Student: This site on the UPF0235 protein AUH19_09720, from Verrucomicrobiota, mixes greasy side chains, positive arginines and polar backbone, mostly along strands. How can a nanobody satisfy all three?

The target is: MICRMAILRVHIVPNAKTDSVVGEHGGAVKIKLRAQTVEGQANAALVRFLAEQMKLPRHAIVLQRGHKSRDKLIRVDGLSQEDVRPRLLEN

The starting nanobody is: QVQLQESGGGLVQPGGSLRLSCAASGFTFSDNAMYWVRQAPEKGLEWVSTIYAYTGPRYYKESVKGRFTVSRDNAKNTLYLQMNSLKPEDAAQYYCATFVDDDHGEAKEYRGQGTQVTVSS

Folding the sequences together gives this model.
Amino acid sequence: MICRMAILRVHIVPNAKTDSVVGEHGGAVKIKLRAQTVEGQANAALVRFLAEQMKLPRHAIVLQRGHKSRDKLIRVDGLSQEDVRPRLLEN
Amino acid sequence: QVQLQESGGGLVQPGGSLRLSCAASGFTFSDNAMYWVRQAPEKGLEWVSTIYAYTGPRYYKESVKGRFTVSRDNAKNTLYLQMNSLKPEDAAQYYCATFVDDDHGEAKEYRGQGTQVTVSS
Repeated sequence: MICRMAILRVHIVPNAKTDSVVGEHGGAVKIKLRAQTVEGQANAALVRFLAEQMKLPRHAIVLQRGHKSRDKLIRVDGLSQEDVRPRLLEN
Repeated sequence: QVQLQESGGGLVQPGGSLRLSCAASGFTFSDNAMYWVRQAPEKGLEWVSTIYAYTGPRYYKESVKGRFTVSRDNAKNTLYLQMNSLKPEDAAQYYCATFVDDDHGEAKEYRGQGTQVTVSS
């Protein structure tokens, strides 16, 4: 069975009061996180948040690039490209 | 130009071990998550393991957990897969892979040519 992988671009807004999807702009999904940084704890929180929102196991959400950046590239395993954005934006 | 070159495959008996290597160039290796996929004859690609950038978390397909270890040497731009307790069902062409932006800002998957792992008594 062929493994499906999708790519999601995310822009992080740290120091928020809640973890939430705000919307999208320019091909990226804007996500607020309570985490105070854009590294370490923020990266772990983002992966956990996305896994919960898309109802996927933690290992299916991979921070592909952008460990020290507000602009992050996320690999999502087990979903098609067309299914990823609706799971985030319509939930 | 992104290049990935796998090596270290070969023939082993069940229970044996192999260490695969993947030499990478053409992108900032340390800033990218890397992963291993494999393909047995007449089957699709199967995810095996992922390692995050730097020395980040490592994840494994359930059937290889405890037997395989993914690692990276960021100074040498090299990804590794230590495979222990090999079983016939692990026989496959193994590829290292990653995603890198092209000139238009679109992330593209890159895989090497692969290296063959054969397990037989």

Tutor: We can follow its mutations, numbering each chain sequentially. All structures and outcomes here are computed, not measured.

Student: Binder Y52 rests on target V62 and L63 and hydrogen-bonds to the backbone of I61 and L63. Binder F99 lies against target I7, Q64 and R75. What about Y to Q at position 52 with F to D at position 99?

Tutor: That is predicted to impair binding greatly, and no reliable pose emerges. Losing two rings and placing a charge beside an isoleucine may both contribute.

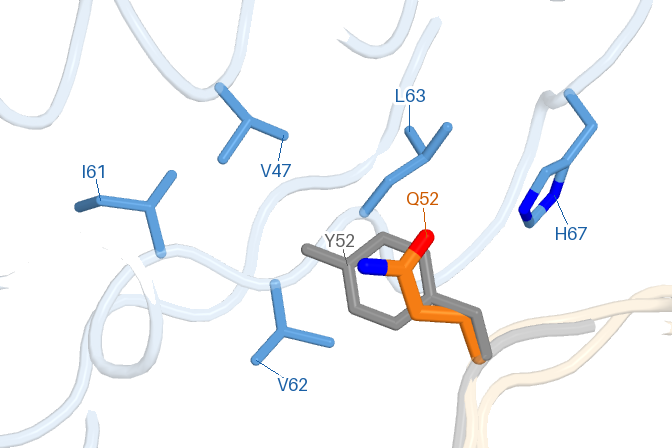
Y to Q at position 52, overlaid on the earlier pose near target V62 and L63, with the old side chain gray, the new orange and the target blue. The close-ups each come from a single predicted structure, whose polar contacts are dashed; the discussion ignores those that don't recur across predictions.

Student: Binder A33 nestles against target Q64, hydrogen-bonding through its backbone, while binder V100 grazes target R65. Suppose we make A to L at position 33 and V to P at position 100?

Tutor: Predicted binding is severely impaired, with the placement uncertain. Leucine may crowd the backbone pairing, and proline may distort CDR3.

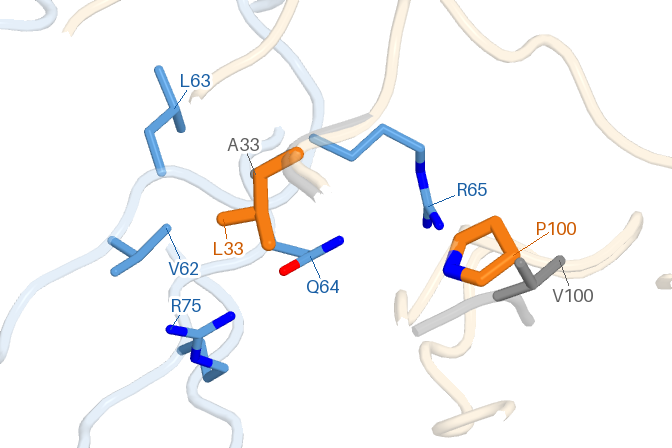
A to L at position 33 and V to P at position 100, overlaid near target Q64 and R65.

Student: Binder T50 touches target V62 and hydrogen-bonds to R75. How does T to W at position 50 fare with A to H at position 33?

Tutor: This candidate is also predicted to impair binding sharply. It has no dependable pose, perhaps because neither ring has room.

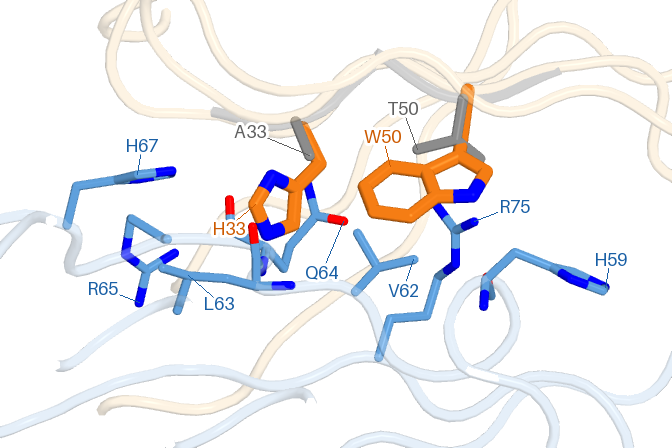
T to W at position 50 and A to H at position 33, overlaid near target V62 and Q64.

Student: Binder Y59 leans on target H59, and binder D101 forms salt bridges with target R9 and R65. What of Y to T at position 59 and D to E at position 101?

Tutor: The pair is predicted to improve binding and becomes the working design. Binder E101 keeps both bridges and binder N32 gains contacts with target Q64 and R65, though binder T59 has no steady partner. Glutamate's longer reach may suit the arginines, but neither mutation is isolated.

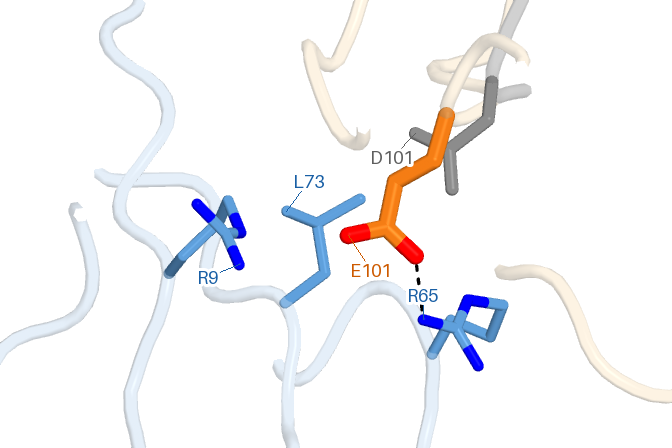
D to E at position 101, beside target R9 and R65.

Student: Binder Y52 now rests on target V62, with binder F99 still against target I7, Q64 and R75. And Y to Q at position 52 with F to L at position 99?

Tutor: Together they are predicted to impair binding. Leucine keeps those partners, adding target M5 and a backbone hydrogen bond to Q64, but glutamine only brushes the target. Binder Y35 and W47 lose target M5, and binder L45 loses target C3. Thinner packing may explain the decline.

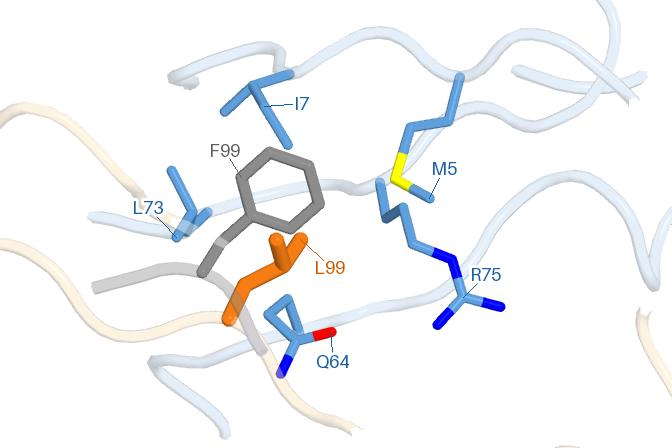
F to L at position 99, among target M5, I7, Q64 and R75.

Student: Binder A33 and F99 both touch target Q64. What happens with A to W at position 33 and F to Q at position 99?

Tutor: A large impairment of binding is predicted, without a trustworthy pose. Tryptophan probably needs too much space, while glutamine offers little nonpolar surface.

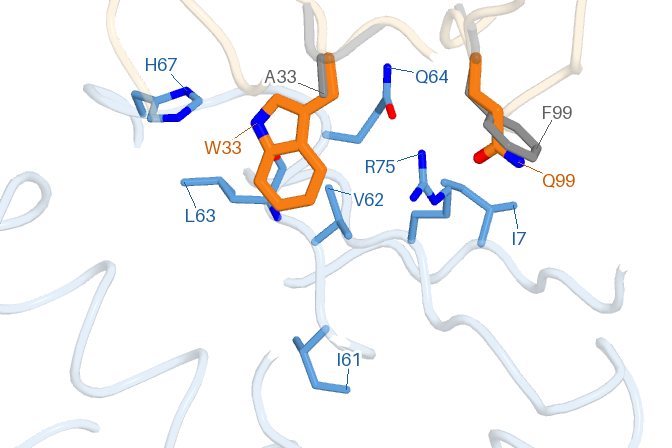
A to W at position 33 and F to Q at position 99, overlaid near target I7 and Q64.

Student: Binder D31 skims target Q64, R65 and H67, and binder E101 bridges target R9 and R65. How about D to Y at position 31 with E to D at position 101?

Tutor: They are predicted to impair binding greatly. Tyrosine settles on target R65, but aspartate bridges only target R9, and binder N32 loses its new contacts. Weaker charge pairing with target R65 may matter, although aspartate reaches both arginines in the starting design.

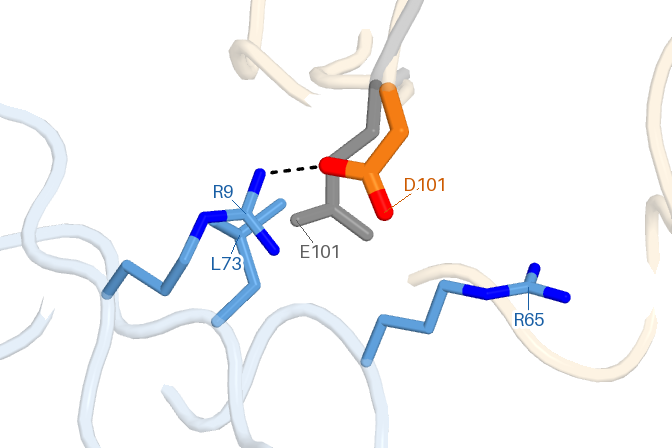
E to D at position 101, beside target R9 and R65.

Student: Returning to the alanine and phenylalanine against target Q64, what of A to H at position 33 with F to Y at position 99?

Tutor: Modelled binding is heavily impaired, and the arrangement is unresolved. Tyrosine preserves the ring, so crowding by histidine is plausible, but the added hydroxyl could also interfere.

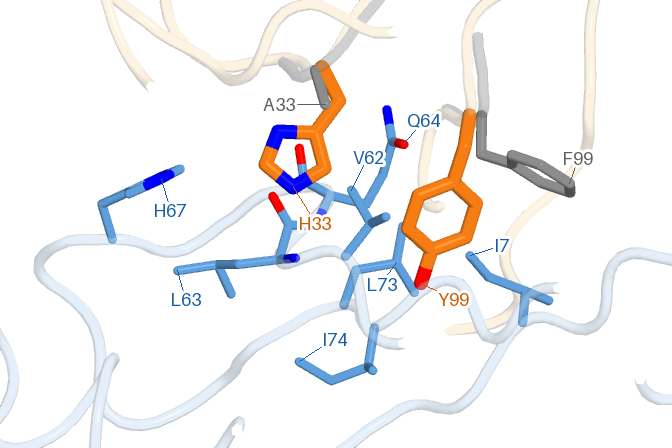
A to H at position 33 and F to Y at position 99, overlaid near target I7 and Q64.

Student: Take A to N at position 33, against target Q64, with E to D at position 101, which bridges the two arginines. What follows?

Tutor: The combination is predicted to impair binding severely. No contacts can be trusted, though asparagine may be too bulky and the shorter acid may reach less well.

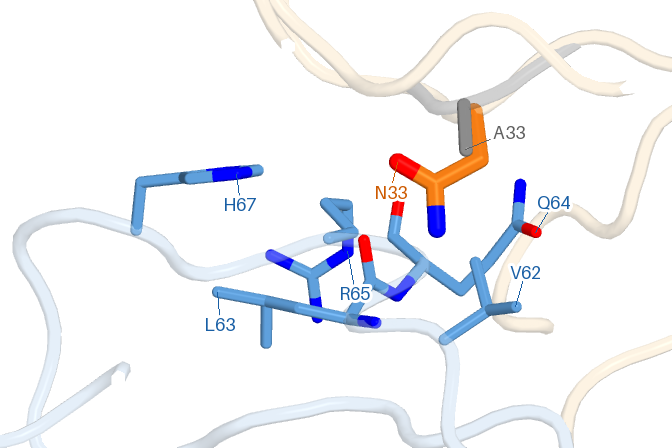
A to N at position 33, overlaid near target L63 and Q64.

Student: Binder T50 hydrogen-bonds to target R75, and the backbone of binder G105 to target R9. What about T to E at position 50 and G to A at position 105?

Tutor: Binding is predicted to be greatly impaired, with no settled pose. An acid near arginine looks attractive, but glutamate may not fit, or the loop may need glycine's flexibility.

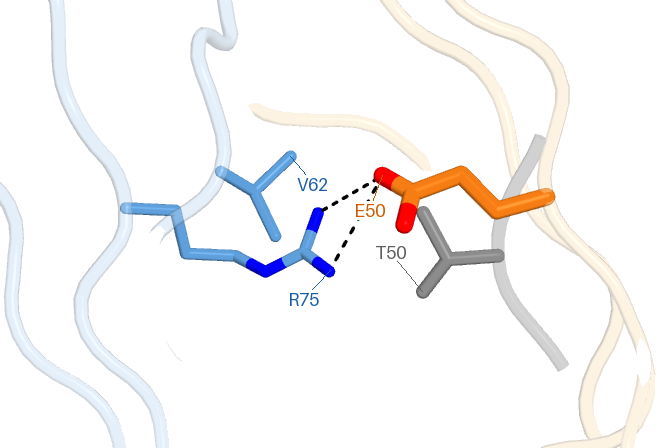
T to E at position 50, beside target V62 and R75.

Student: Around target Q64 again, how do A to S at position 33 and F to M at position 99 fare?

Tutor: Even these modest mutations are predicted to impair binding sharply, leaving the pose in doubt. Serine adds a hydroxyl in possibly tight quarters, and methionine may substitute poorly for a flat ring.

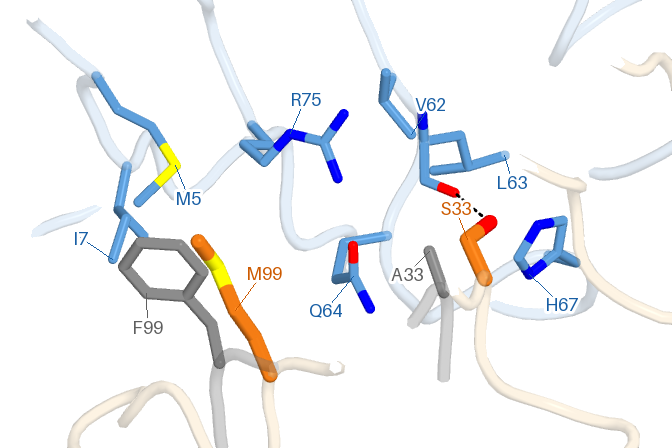
A to S at position 33 and F to M at position 99, near target I7 and Q64.

Student: Binder D31 lightly touches target R65, and binder F99 covers target I7. Suppose we make D to E at position 31 and F to D at position 99?

Tutor: Expected binding is strongly impaired. There is no convincing pose, but putting charge on a greasy patch seems the likelier cause.

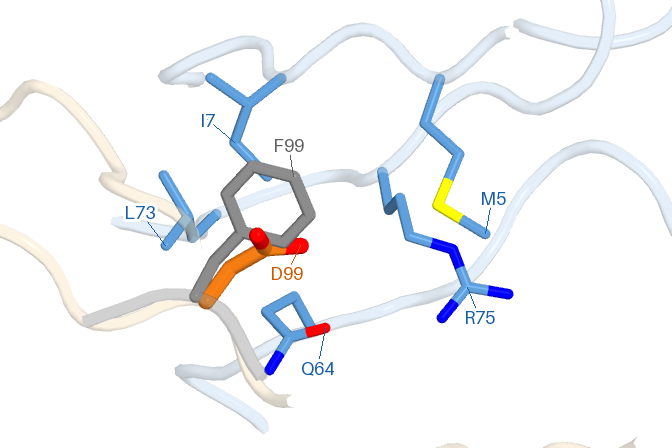
F to D at position 99, overlaid near target M5, I7 and R75.

Student: Binder Y54 lies on target H67, while binder T59 lacks a steady partner. What about Y to D at position 54 and T to Y at position 59?

Tutor: This candidate is predicted to improve binding and becomes the working design. Aspartate still touches target H67, binder Y59 and W47 meet target H59, and binder T50 regains target V62. Binder D31 bridges to target R65 as binder N32 loses its hold. Restored packing and extra negative charge near a basic site may both help.

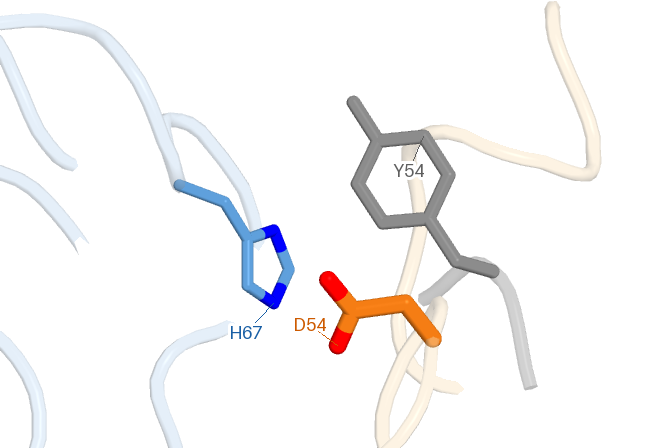
Y to D at position 54, beside target H67.

Student: Binder N32 now only grazes target Q64 and R65, and binder A107 sits on target I7 and L73. And N to Y at position 32 with A to V at position 107?

Tutor: Predicted binding improves, so both enter the working design. Tyrosine lies against target R65 and hydrogen-bonds to it, while valine keeps alanine's partners, perhaps filling the space better. Binder F99 gains a backbone hydrogen bond to target Q64, and binder L45 loses its bond to target C3.

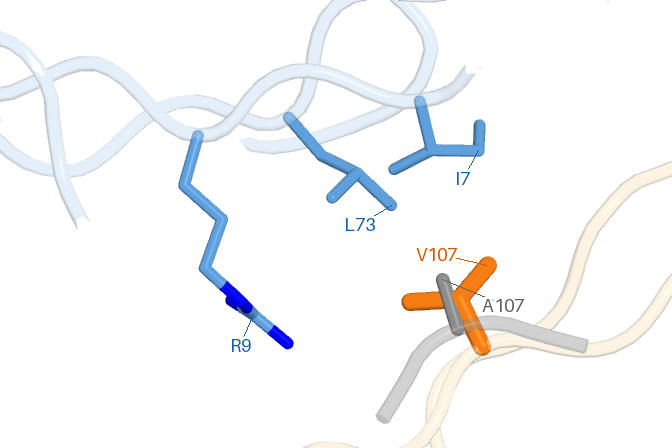
A to V at position 107, beside target I7 and L73.

Student: Binder Y35 contacts target M5 and R75, and binder A33 still pairs with target Q64. What of A to E at position 33 and Y to R at position 35?

Tutor: They are predicted to impair binding greatly, with no clear placement. Glutamate may crowd the strand, and the new arginine may repel target R75.

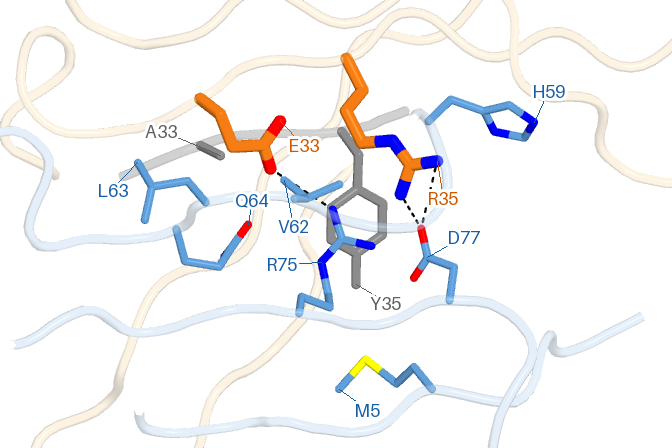
A to E at position 33 and Y to R at position 35, overlaid near target M5, Q64 and R75.

Student: Binder Y32 engages target R65, and binder T98 hydrogen-bonds to target Q64. How about Y to F at position 32 with T to E at position 98?

Tutor: Computed binding is severely impaired, and the geometry is uncertain. Both mutations remove hydroxyls, so lost hydrogen bonds may be responsible, as may glutamate's size and charge.

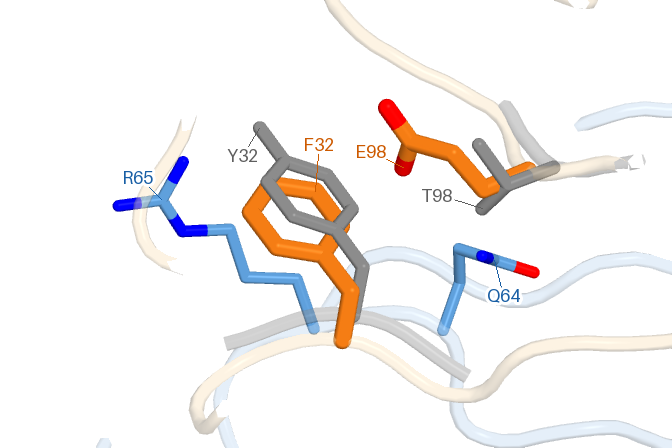
Y to F at position 32 and T to E at position 98, overlaid near target Q64 and R65.

Student: Which design comes out best overall?

Tutor: The working design carrying Y32, D54, E101 and V107, with Y59 restored, is predicted to improve binding greatly over the start, and its interface is modelled with confidence.

Its sequence is: QVQLQESGGGLVQPGGSLRLSCAASGFTFSDYAMYWVRQAPEKGLEWVSTIYADTGPRYYKESVKGRFTVSRDNAKNTLYLQMNSLKPEDAAQYYCATFVEDDHGEVKEYRGQGTQVTVSS

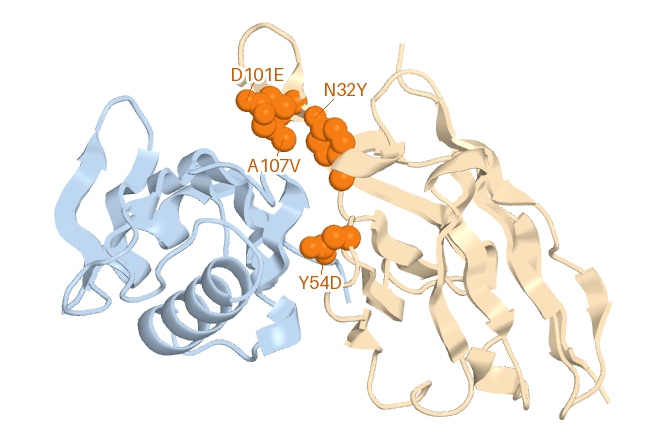
The final complex, with the target pale blue, the binder pale orange and side chains that differ from the start as orange spheres.

Student: So what does this target want from a binder?

Tutor: The predictions favor a close fit around target Q64, with a small binder A33 pairing backbones and binder T98 adding a hydrogen bond. They favor nonpolar cover for target M5, I7 and L73, shared among binder Y35, F99 and V107, with the rings of binder Y52 and Y59 on target V62 and H59 respectively.

The target's arginines take acids and hydrogen bonds: binder E101 spans target R9 and R65, binder D31 and Y32 also hold R65, and binder T50 and G105 bond to target R75 and R9 respectively.

The predictions discourage enlarging binder positions 33 or 50, or replacing the ring at 99, especially with something polar. Since every candidate changes two positions, these preferences remain inferences.